# An antibody Fv against a helical face of a Streptomyces DUF3562 protein

The binder covers a mostly helical surface on a DUF3562 domain-containing protein from Streptomyces. The central helix of this surface begins with acidic side chains and continues through a stretch rich in alanine. Neighbouring helices contribute nonpolar residues on either side, and loops border the site.

Target sequence: MHGHKAPEETERDAVLTVAERLKAVYAGRCAPEEIDAAVATAYAALRDRPVRAFIPVLVERRVRRMLKGPAN

Starting Fv: VH: QVQLVQSGAEVKKPGSSVKVSCKASGGSFNASAISWVRQAPGQGLEYLGWIFTILGITKYNEKFKGRVTITADKSTSTAYMELSSLRSEDTAVYYCARGAYLKGVFVTLGYWGQGTMVTVSS VL: DVVMTQSPLSLPVTLGQPASISCRSSQSLVGSGGKNALYWFQQRPGQSPRRLIYKASNRDSGVPDRFSGSGSGTDFTLKISRVEAEDVGVYYCMQYAKYPLTFGQGTKLEIK

In silico complex, binder last:
């Protein structure tokens, strides 16, 4: 239905926006596939969190920690 | 224990379509990606594409020119690959594979399904 | 597309001896962050592929330490220090630095 999104769909769209921004931030440092994978993993890890208002922020924070992992 | 169980073998006519399923069990569908890879008899491996199931993002190998469609159904923990306009050259074993992002690296193709033989013949 | 070239394509080895498989990419697999986006896979006869190595040199969980990966940029090597009968199969390198993901042709390892 146009103009109406389920809360899950709105949240998912916000997370996808985070993914696109992180791809721009990490351009030349990480492959786009690595960013997409990290975002999806972070989002999945937060699926049972009872308070949802900050999910996009928490996803970004978690992804930034994941991307700062070992230098291998 | 992570398992990917694929649908059974199929025999198809040229010009038709096939849809192969890949059901994750053992709590594995919270994975970051499901990939699809094929192997023609006696040949090497060829990447088809992948889907990040929670986000619905797909990436395809352009060689297939839009003939491949990858989808997922979170409620059943099942991914699907549909290949249309089948040719005899599409005869292959089709695999699904799963991975996760670990320790700052993209790590996929770590858990593989058993494969689905698709035979395209007149 | 990034082309992955393996050599040799056929590798007969005496049981207990070392084996070495080369993989060369048409483009560097090192991103600006210094990571080598390369997998090694093993496919035993009649089985699905199994990931052995990720990020060119990291052994996957449960992979014996006789397998090691090395290399950087465009030139990569998988080594088996002492070949066992169960190592028979086809070995593939695969790059994941750039879409589409691409495999090498495979190297068939056989016991002499």
């Amino acid at each position: 239905m146009h103009g109406h999104k389920a809360p899950e769909e709105t949240e998912r769209d916000a997370v996808l926006t985070v993914a696109e921004r992180l791809k721009a931030v990490y351009a030349g440092r990480c492959a786009p596939e690595e960013i997409d994978a990290a975002v999806a993993t972070a989002y999945a890890a937060l699926r049972d969190r009872p308070v949802r208002a900050f999910i996009p922020v928490l996803v970004e924070r978690r992804v930034r920690r994941m991307l700062k992992g070992p230098a291998n | 224990q992570v398992q990917l169980v694929q649908s059974g073998a199929e025999v198809k006519k040229p010009g038709s379509s096939v849809k192969v399923s890949c059901k994750a069990s053992g709590g594995s569908f919270n994975a970051s990606a499901i990939s699809w890879v094929r192997q023609a008899p006696g040949q090497g491996l060829e990447y088809l594409g992948w889907i990040f199931t929670i986000l619905g993002i797909t990436k395809y190998n352009e060689k297939f020119k839009g003939r491949v469609t990858i989808t997922a159904d979170k409620s059943t923990s099942t991914a699907y690959m549909e290949l249309s306009s089948l040719r005899s050259e599409d005869t292959a074993v089709y695999y699904c594979a799963r991975g996760a992002y670990l320790k700052g690296v993209f790590v996929t193709l770590g858990y593989w399904g058993q494969g689905t033989m698709v035979t395209v013949s007149s | 597309d990034v082309v992955m070239t393996q050599s040799p394509l056929s590798l007969p080895v005496t049981l207990g001896q070392p084996a070495s498989i080369s993989c060369r990419s048409s483009q560097s697999l090192v991103g600006s962050g210094g990571k080598n986006a390369l997998y090694w896979f093993q496919q035993r006869p009649g089985q699905s592929p199994r990931r052995l190595i990720y990020k060119a040199s990291n052994r996957d969980s449960g992979v014996p330490d006789r397998f090691s990966g090395s290399g950087s940029g465009t030139d990569f090597t998988l080594k088996i220090s002492r070949v066992e009968a169960e190592d028979v199969g086809v070995y593939y390198c695969m790059q994941y630095a750039k879409y589409p993901l691409t495999f090498g042709q495979g190297t068939k390892l056989e016991i002499k």

Binder residues carry H: for the heavy chain or L: for the light chain, and residues without a prefix belong to the target. Numbering runs sequentially along each chain rather than by an antibody scheme. All structures here are computed models, and all binding outcomes are predictions drawn from them, not measurements. Each mutant is made from, and compared with, the working design, meaning the best so far.

## CDR-H2 and CDR-L1 along the central helix

The mutation H:F52K, in CDR-H2, is predicted to impair binding. The phenylalanine lies across D36, A37 and A40, whereas the lysine cannot be placed reliably. A positive charge might seem a natural partner for D36, but losing the nonpolar cover over the alanines probably matters more. The starting design stays.

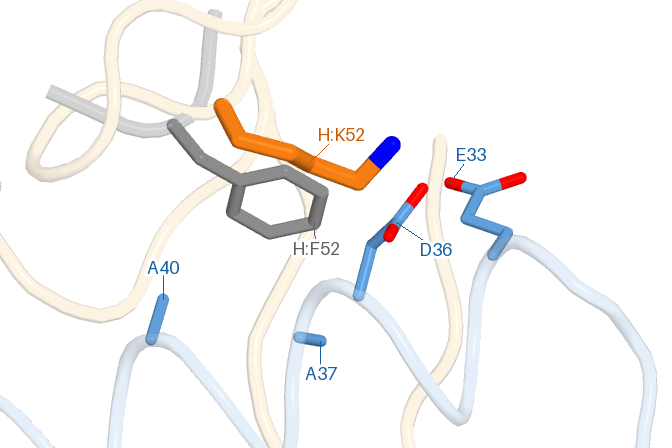
H:F52K, with the old side chain in gray, the new one in orange, and target residues E33, D36, A37 and A40 in blue. Only one of the repeated predictions is pictured each time, with dashes for its possible hydrogen bonds; the text follows the consensus of the predictions, so the two can differ.

With H:F52I + H:G56D + L:G31L + L:A37M, computed binding goes up. In CDR-H2, the smaller H:I52 retains only the contact with D36, and H:D56 brushes the oppositely charged R12. In CDR-L1, H:G56D is accompanied by two gains in size: L:L31 rests against R29 and C30, where glycine only grazed G28, and L:M37 just reaches target A31 and E34. Elsewhere, L:K55 gains a salt bridge to E34 and L:Y96 meets E33. The wider footprint may explain the gain, though no single mutation can be credited. All four enter the working design.

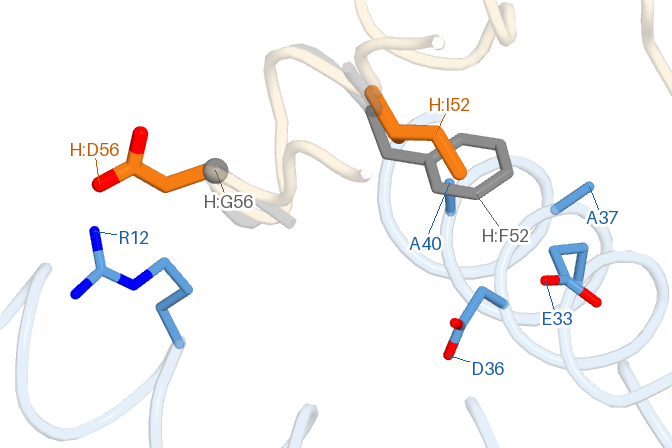
H:F52I and H:G56D beside target residues R12, E33, D36, A37 and A40.

## CDR-H3 over E34 and A37

H:F106K, in CDR-H3, gives a poorer predicted binder. The phenylalanine ring covers E34 and A37, while the lysine only skims E34 and forms no salt bridge with it. An opposite charge nearby seems a poor substitute for a ring lying against the helix, and the mutation is dropped.

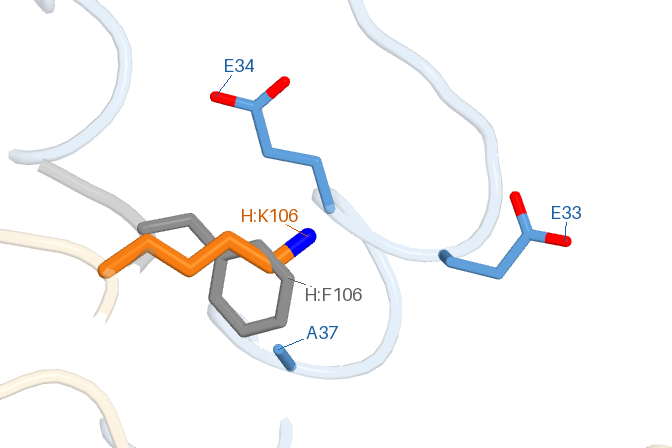
H:F106K near target residues E33, E34 and A37.

H:F106Y, at the same position, is predicted to improve binding. Tyrosine covers E34 and A37 as phenylalanine does, and H:W50 picks up a contact with D36. A ring with a polar tip may suit this boundary between charged and nonpolar surface, although no hydrogen bond from the hydroxyl to the target appears. H:Y106 is carried forward.

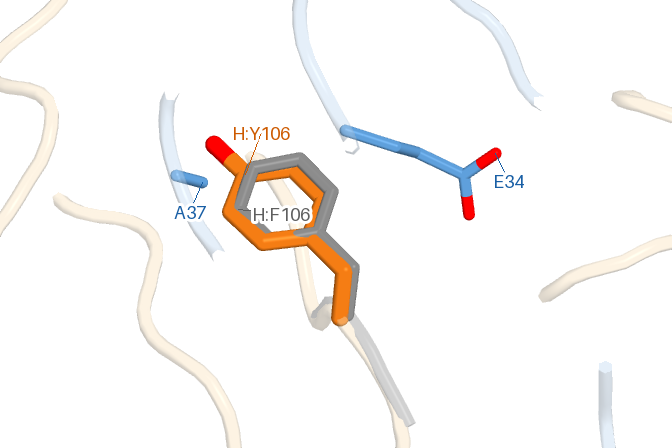
H:F106Y with target residues E34 and A37.

## The alanine-rich stretch and the loops around it

Computed binding goes down with H:A31L, in CDR-H1. The alanine sits lightly against A37, A40, T41 and A44, whereas leucine presses on A44 alone. Although L:Y96 gains a hydrogen bond to E33, the longer side chain may fit this shallow surface less evenly. Alanine stays.

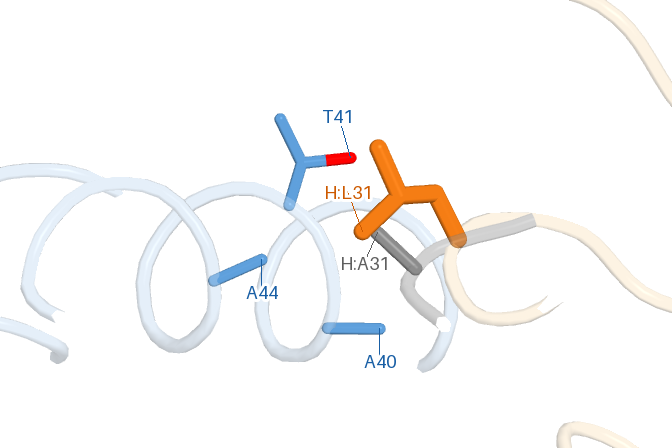
H:A31L facing target residues A40, T41 and A44.

The mutant H:A31V + H:Y101S + L:Y96G + L:Y99S is a poorer predicted binder. In CDR-H3, H:Y101 hydrogen-bonds to the backbone of E34 and lies against A37, A38, T41 and M66; serine keeps only a faint touch on T41. In CDR-L3, L:G96 gives up E33, while L:S99 grazes it much as tyrosine does. H:V31 leans on A44, and L:K35 loses N72. Removing aromatic surface is a plausible cost, but the four effects cannot be separated, and none of the mutations is kept.

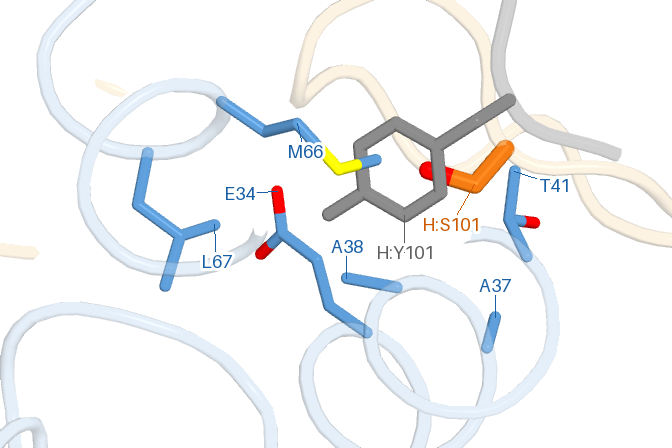
H:Y101S among target residues E34, A37, A38, T41, M66 and L67.

H:F29S + H:D56G + H:Y101D + L:S32N is predicted to impair binding. H:D101 replaces the tyrosine's broad contact and hydrogen bond with a light touch on M66. H:G56 loosens the contact with R12, and H:W50 leaves D36. In CDR-L1, L:N32 preserves the backbone hydrogen bond to G28. Neither H:F29 nor H:S29 steadily touches the target, so any effect there is presumably indirect, perhaps through the shape of CDR-H1. The working design is unchanged.

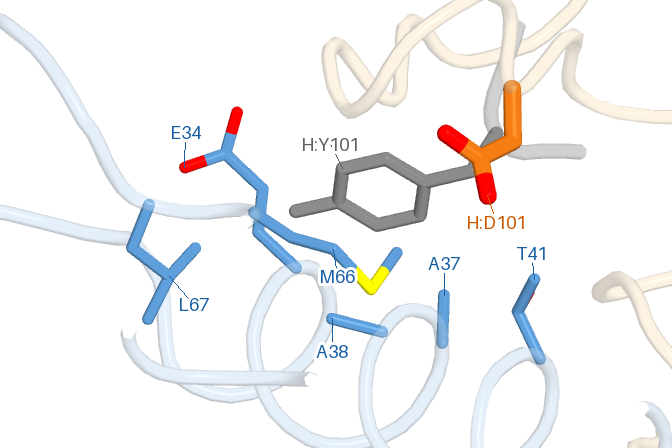
H:Y101D with target residues E34, A37, A38, T41, M66 and L67.

With H:I54Y + H:K59H + H:Y101L + L:K35H, computed binding goes down sharply. The histidines remove the salt bridges from H:K59 to E33 and from L:K35 to E34, as might be expected of a shorter, mostly neutral side chain. H:L101 finds no stable contact, and H:Y54, in CDR-H2, keeps Y43 and A44 but loses A40. H:D56 also parts from R12. New contacts elsewhere with E33 and A37 apparently cannot offset these combined losses, and the mutant is set aside.

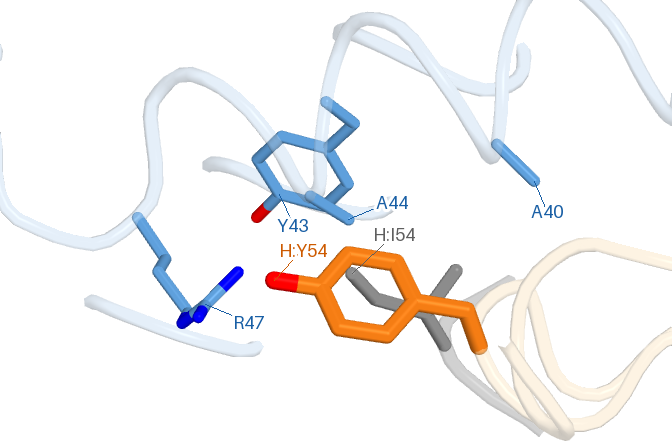
H:I54Y beside target residues A40, Y43, A44 and R47.

H:Y101E alone makes a poorer predicted binder. Glutamate still reaches M66, but the hydrogen bond to E34 and the contacts with A37, A38 and T41 disappear. This mutant isolates the position, and suggests that a largely nonpolar patch next to an acidic residue suits a broad ring better than a carboxylate. H:Y101 remains.

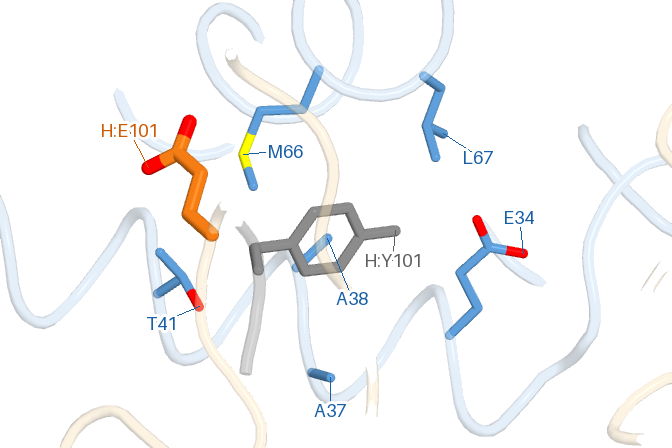
H:Y101E among target residues E34, A37, A38, T41, M66 and L67.

## CDR-L3 at E33, and the flanks of the site

L:L101H, in CDR-L3, gives a better predicted binder. Leucine has no lasting contact with the target, whereas histidine settles against E33; L:S32 also gains a contact with R29. A polar ring is plausibly a better neighbour for glutamate than a hydrocarbon side chain, even with no salt bridge in the model. L:H101 joins the working design.

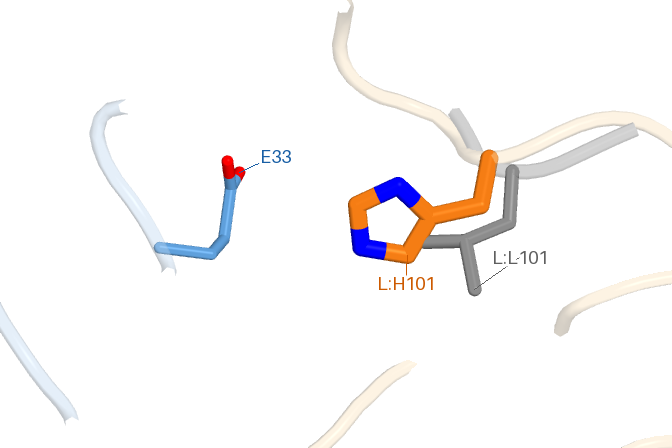
L:L101H with target residue E33.

H:L55F + H:A100D + H:Y101G + L:Y96G is predicted to impair binding greatly. In CDR-H2, H:F55 keeps the leucine's contacts with L16, V39 and A40 and adds R12, V15 and Y43. However, H:G101 loses hold of the target, L:G96 leaves E33, and H:D100, like the alanine it replaces, makes no steady contact. H:W50 and H:I57 also lose D36, and H:D56 loses R12. One residue can thus gain contacts while the interface around it thins. All four mutations are discarded, with the effect of H:L55F itself unknown.

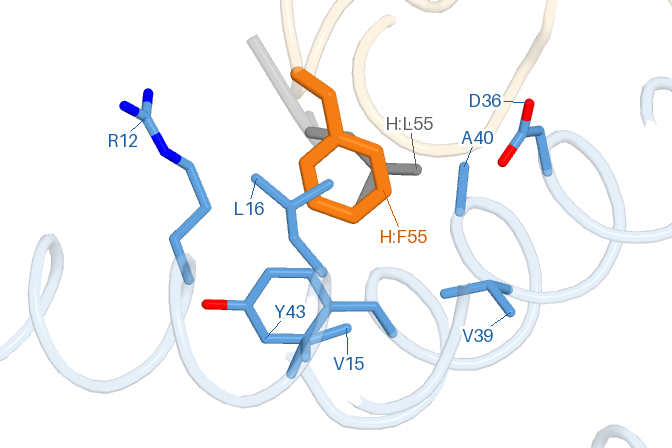
H:L55F with target residues R12, V15, L16, D36, V39, A40 and Y43.

H:K103I, in CDR-H3, leaves computed binding about the same. Lysine has no stable partner on the target, and isoleucine only brushes A71 near the C-terminus. The position seems too peripheral for this exchange to matter, so lysine stays.

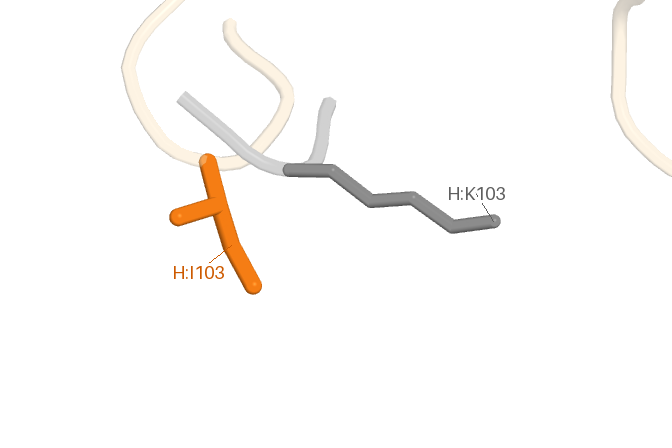
H:K103I, with no target residue close enough to be drawn.

H:I57L, in CDR-H2, is predicted to make little difference to binding. Isoleucine touches L16 and D36, and its isomer leucine keeps only D36. The contact with L16 from this position may therefore contribute little. The working design retains H:I57.

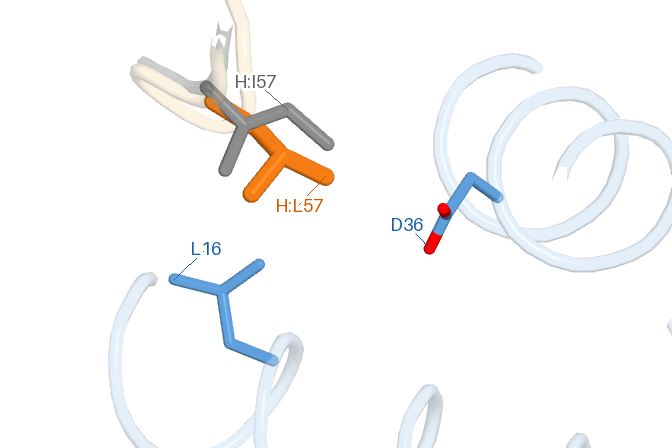
H:I57L beside target residues L16 and D36.

The CDR-L1 mutant L:M37L is an about equally good predicted binder. Methionine rests on E34, while leucine only grazes E34 and target A31, and L:S32 loses its contact with R29. These small losses appear to be tolerated, but with nothing gained, L:M37 stays.

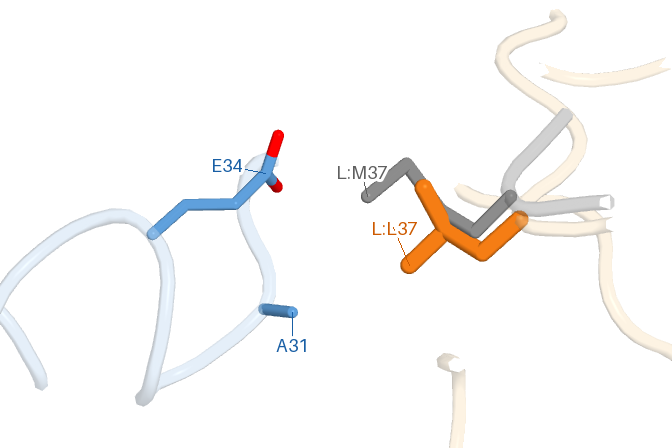
L:M37L near target residues A31 and E34.

## The central helix and the C-terminal edge

Computed binding goes down with H:A31V + H:D56G + H:Y101S + H:G104T. H:V31 meets A40 just as alanine does, but H:G56 barely reaches R12 and H:S101 keeps only a trace of contact with T41. In CDR-H3, the backbone hydrogen bond from H:G104 to N72 gives way to light contacts of threonine with M66 and P70. Glycine may allow a loop shape that threonine resists, though the lost tyrosine could equally explain the result. The mutant is not kept.

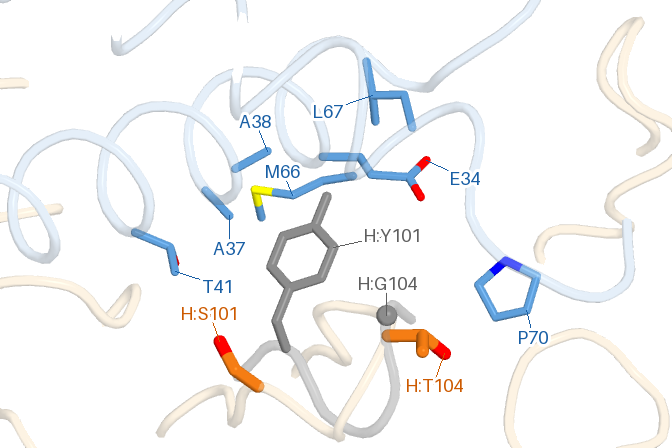
H:Y101S and H:G104T with target residues E34, A37, A38, T41, M66, L67 and P70.

H:I52Y, in CDR-H2, makes a far poorer predicted binder. Tyrosine adds A37 and A40 to the isoleucine's contact with D36, much like the original phenylalanine, while H:I57 loses D36. The contacts alone do not explain so large a drop. The bulkier ring and its hydroxyl may crowd the loop against the helix, and H:I52 stays.

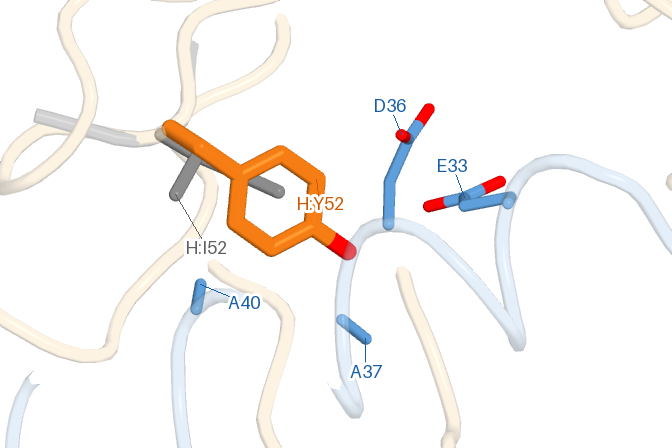
H:I52Y facing target residues E33, D36, A37 and A40.

H:A31V + H:D56G + H:Y106F + L:Y96G is predicted to impair binding. H:V31 sits only loosely near A40, H:G56 loses R12, and L:G96 loses E33, although H:F106 keeps A37 and adds E33. The light chain gains contacts with target A31 and P32, but H:L55 leaves V39, H:I57 leaves D36, and H:K59 approaches the like charge of K23. The result agrees with the earlier preference for H:Y106 without isolating it. The working design stands.

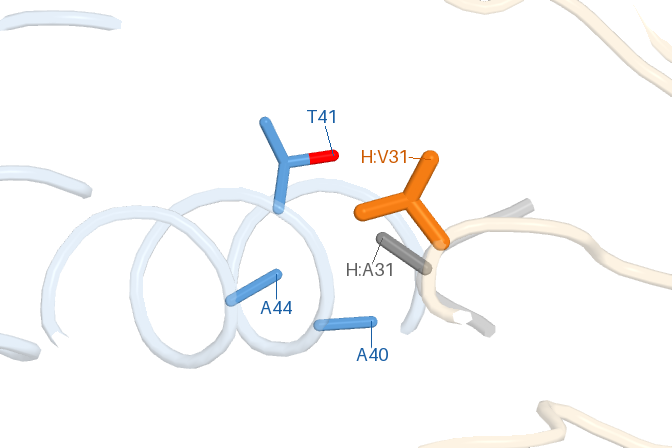
H:A31V beside target residues A40, T41 and A44.

With H:Y101E + L:S32N + L:M37L + L:H101Y, computed binding goes down steeply. Here H:E101 has no steady contact at all. L:N32 keeps the backbone hydrogen bond to G28 and L:Y101 still meets E33, but L:L37 only skims E34. Nearby, L:L31 loses G28, L:K35 loses its hydrogen bond to R29, and L:Y96 loses E33. The drop is larger than for H:Y101E alone in an earlier working design, so the light-chain changes may add to the cost. None is carried forward.

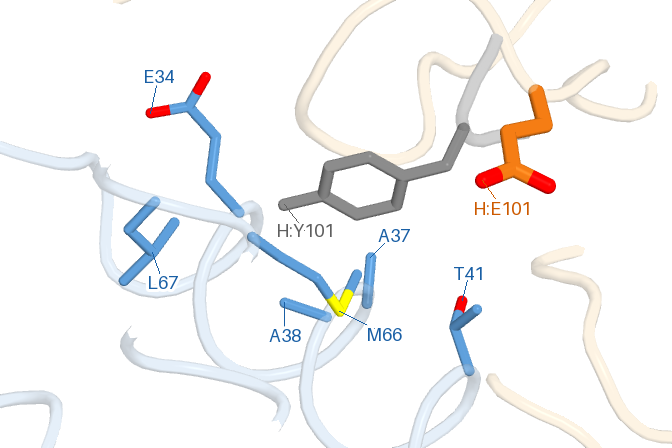
H:Y101E with target residues E34, A37, A38, T41, M66 and L67.

## The whole interface

The best design overall carries H:F52I + H:G56D + H:F106Y + L:G31L + L:A37M + L:L101H. It is a far better predicted binder than the start, with moderate confidence in the modeled interface.

Final Fv: VH: QVQLVQSGAEVKKPGSSVKVSCKASGGSFNASAISWVRQAPGQGLEYLGWIITILDITKYNEKFKGRVTITADKSTSTAYMELSSLRSEDTAVYYCARGAYLKGVYVTLGYWGQGTMVTVSS VL: DVVMTQSPLSLPVTLGQPASISCRSSQSLVLSGGKNMLYWFQQRPGQSPRRLIYKASNRDSGVPDRFSGSGSGTDFTLKISRVEAEDVGVYYCMQYAKYPHTFGQGTKLEIK

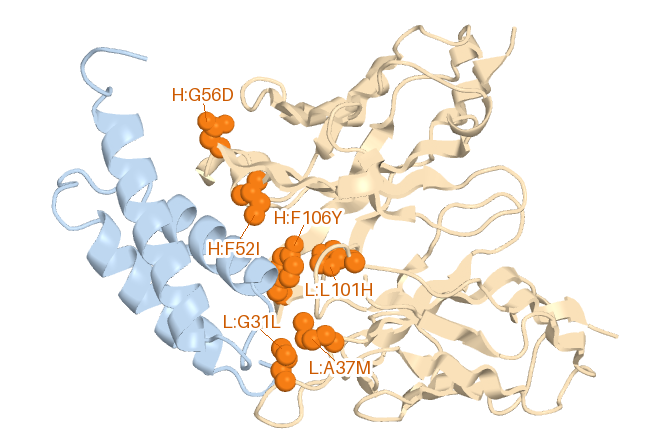
The whole final complex, with the target in pale blue, the binder in pale orange, and side chains that differ from the start as orange spheres.

Over the middle of the central helix, the predictions favor aromatic side chains from CDR-H3: H:Y101 against A37, A38, T41 and M66, and H:Y106 against A37. Alongside them they favor a small H:A31 and a compact, nonpolar H:I52. The aliphatic H:I54, H:L55 and H:I57 together extend the cover over L16, V39, A40, Y43 and A44.

At the acidic end, the favored design combines positive charges with rings. H:K59 forms a salt bridge with E33, and L:K35 and L:K55 do so with E34, while H:W50, L:Y96, L:Y99 and L:H101 surround E33. Of these, only the histidine is tested alone. At the rim, H:D56, L:L31 and L:M37 are supported as part of a group, and L:S32 and H:G104 supply backbone hydrogen bonds. H:K103, H:I57 and L:M37 each tolerate the one replacement tried.

The predictions argue against trading the rings on the central helix for charged side chains, even where an opposite charge lies close by. They also disfavor leucine in place of H:A31, tyrosine in place of H:I52, and every tested combination that removes H:Y101 or L:Y96. What they favor is close-fitting, largely nonpolar cover over the alanines, with lysines and polar rings around the glutamates.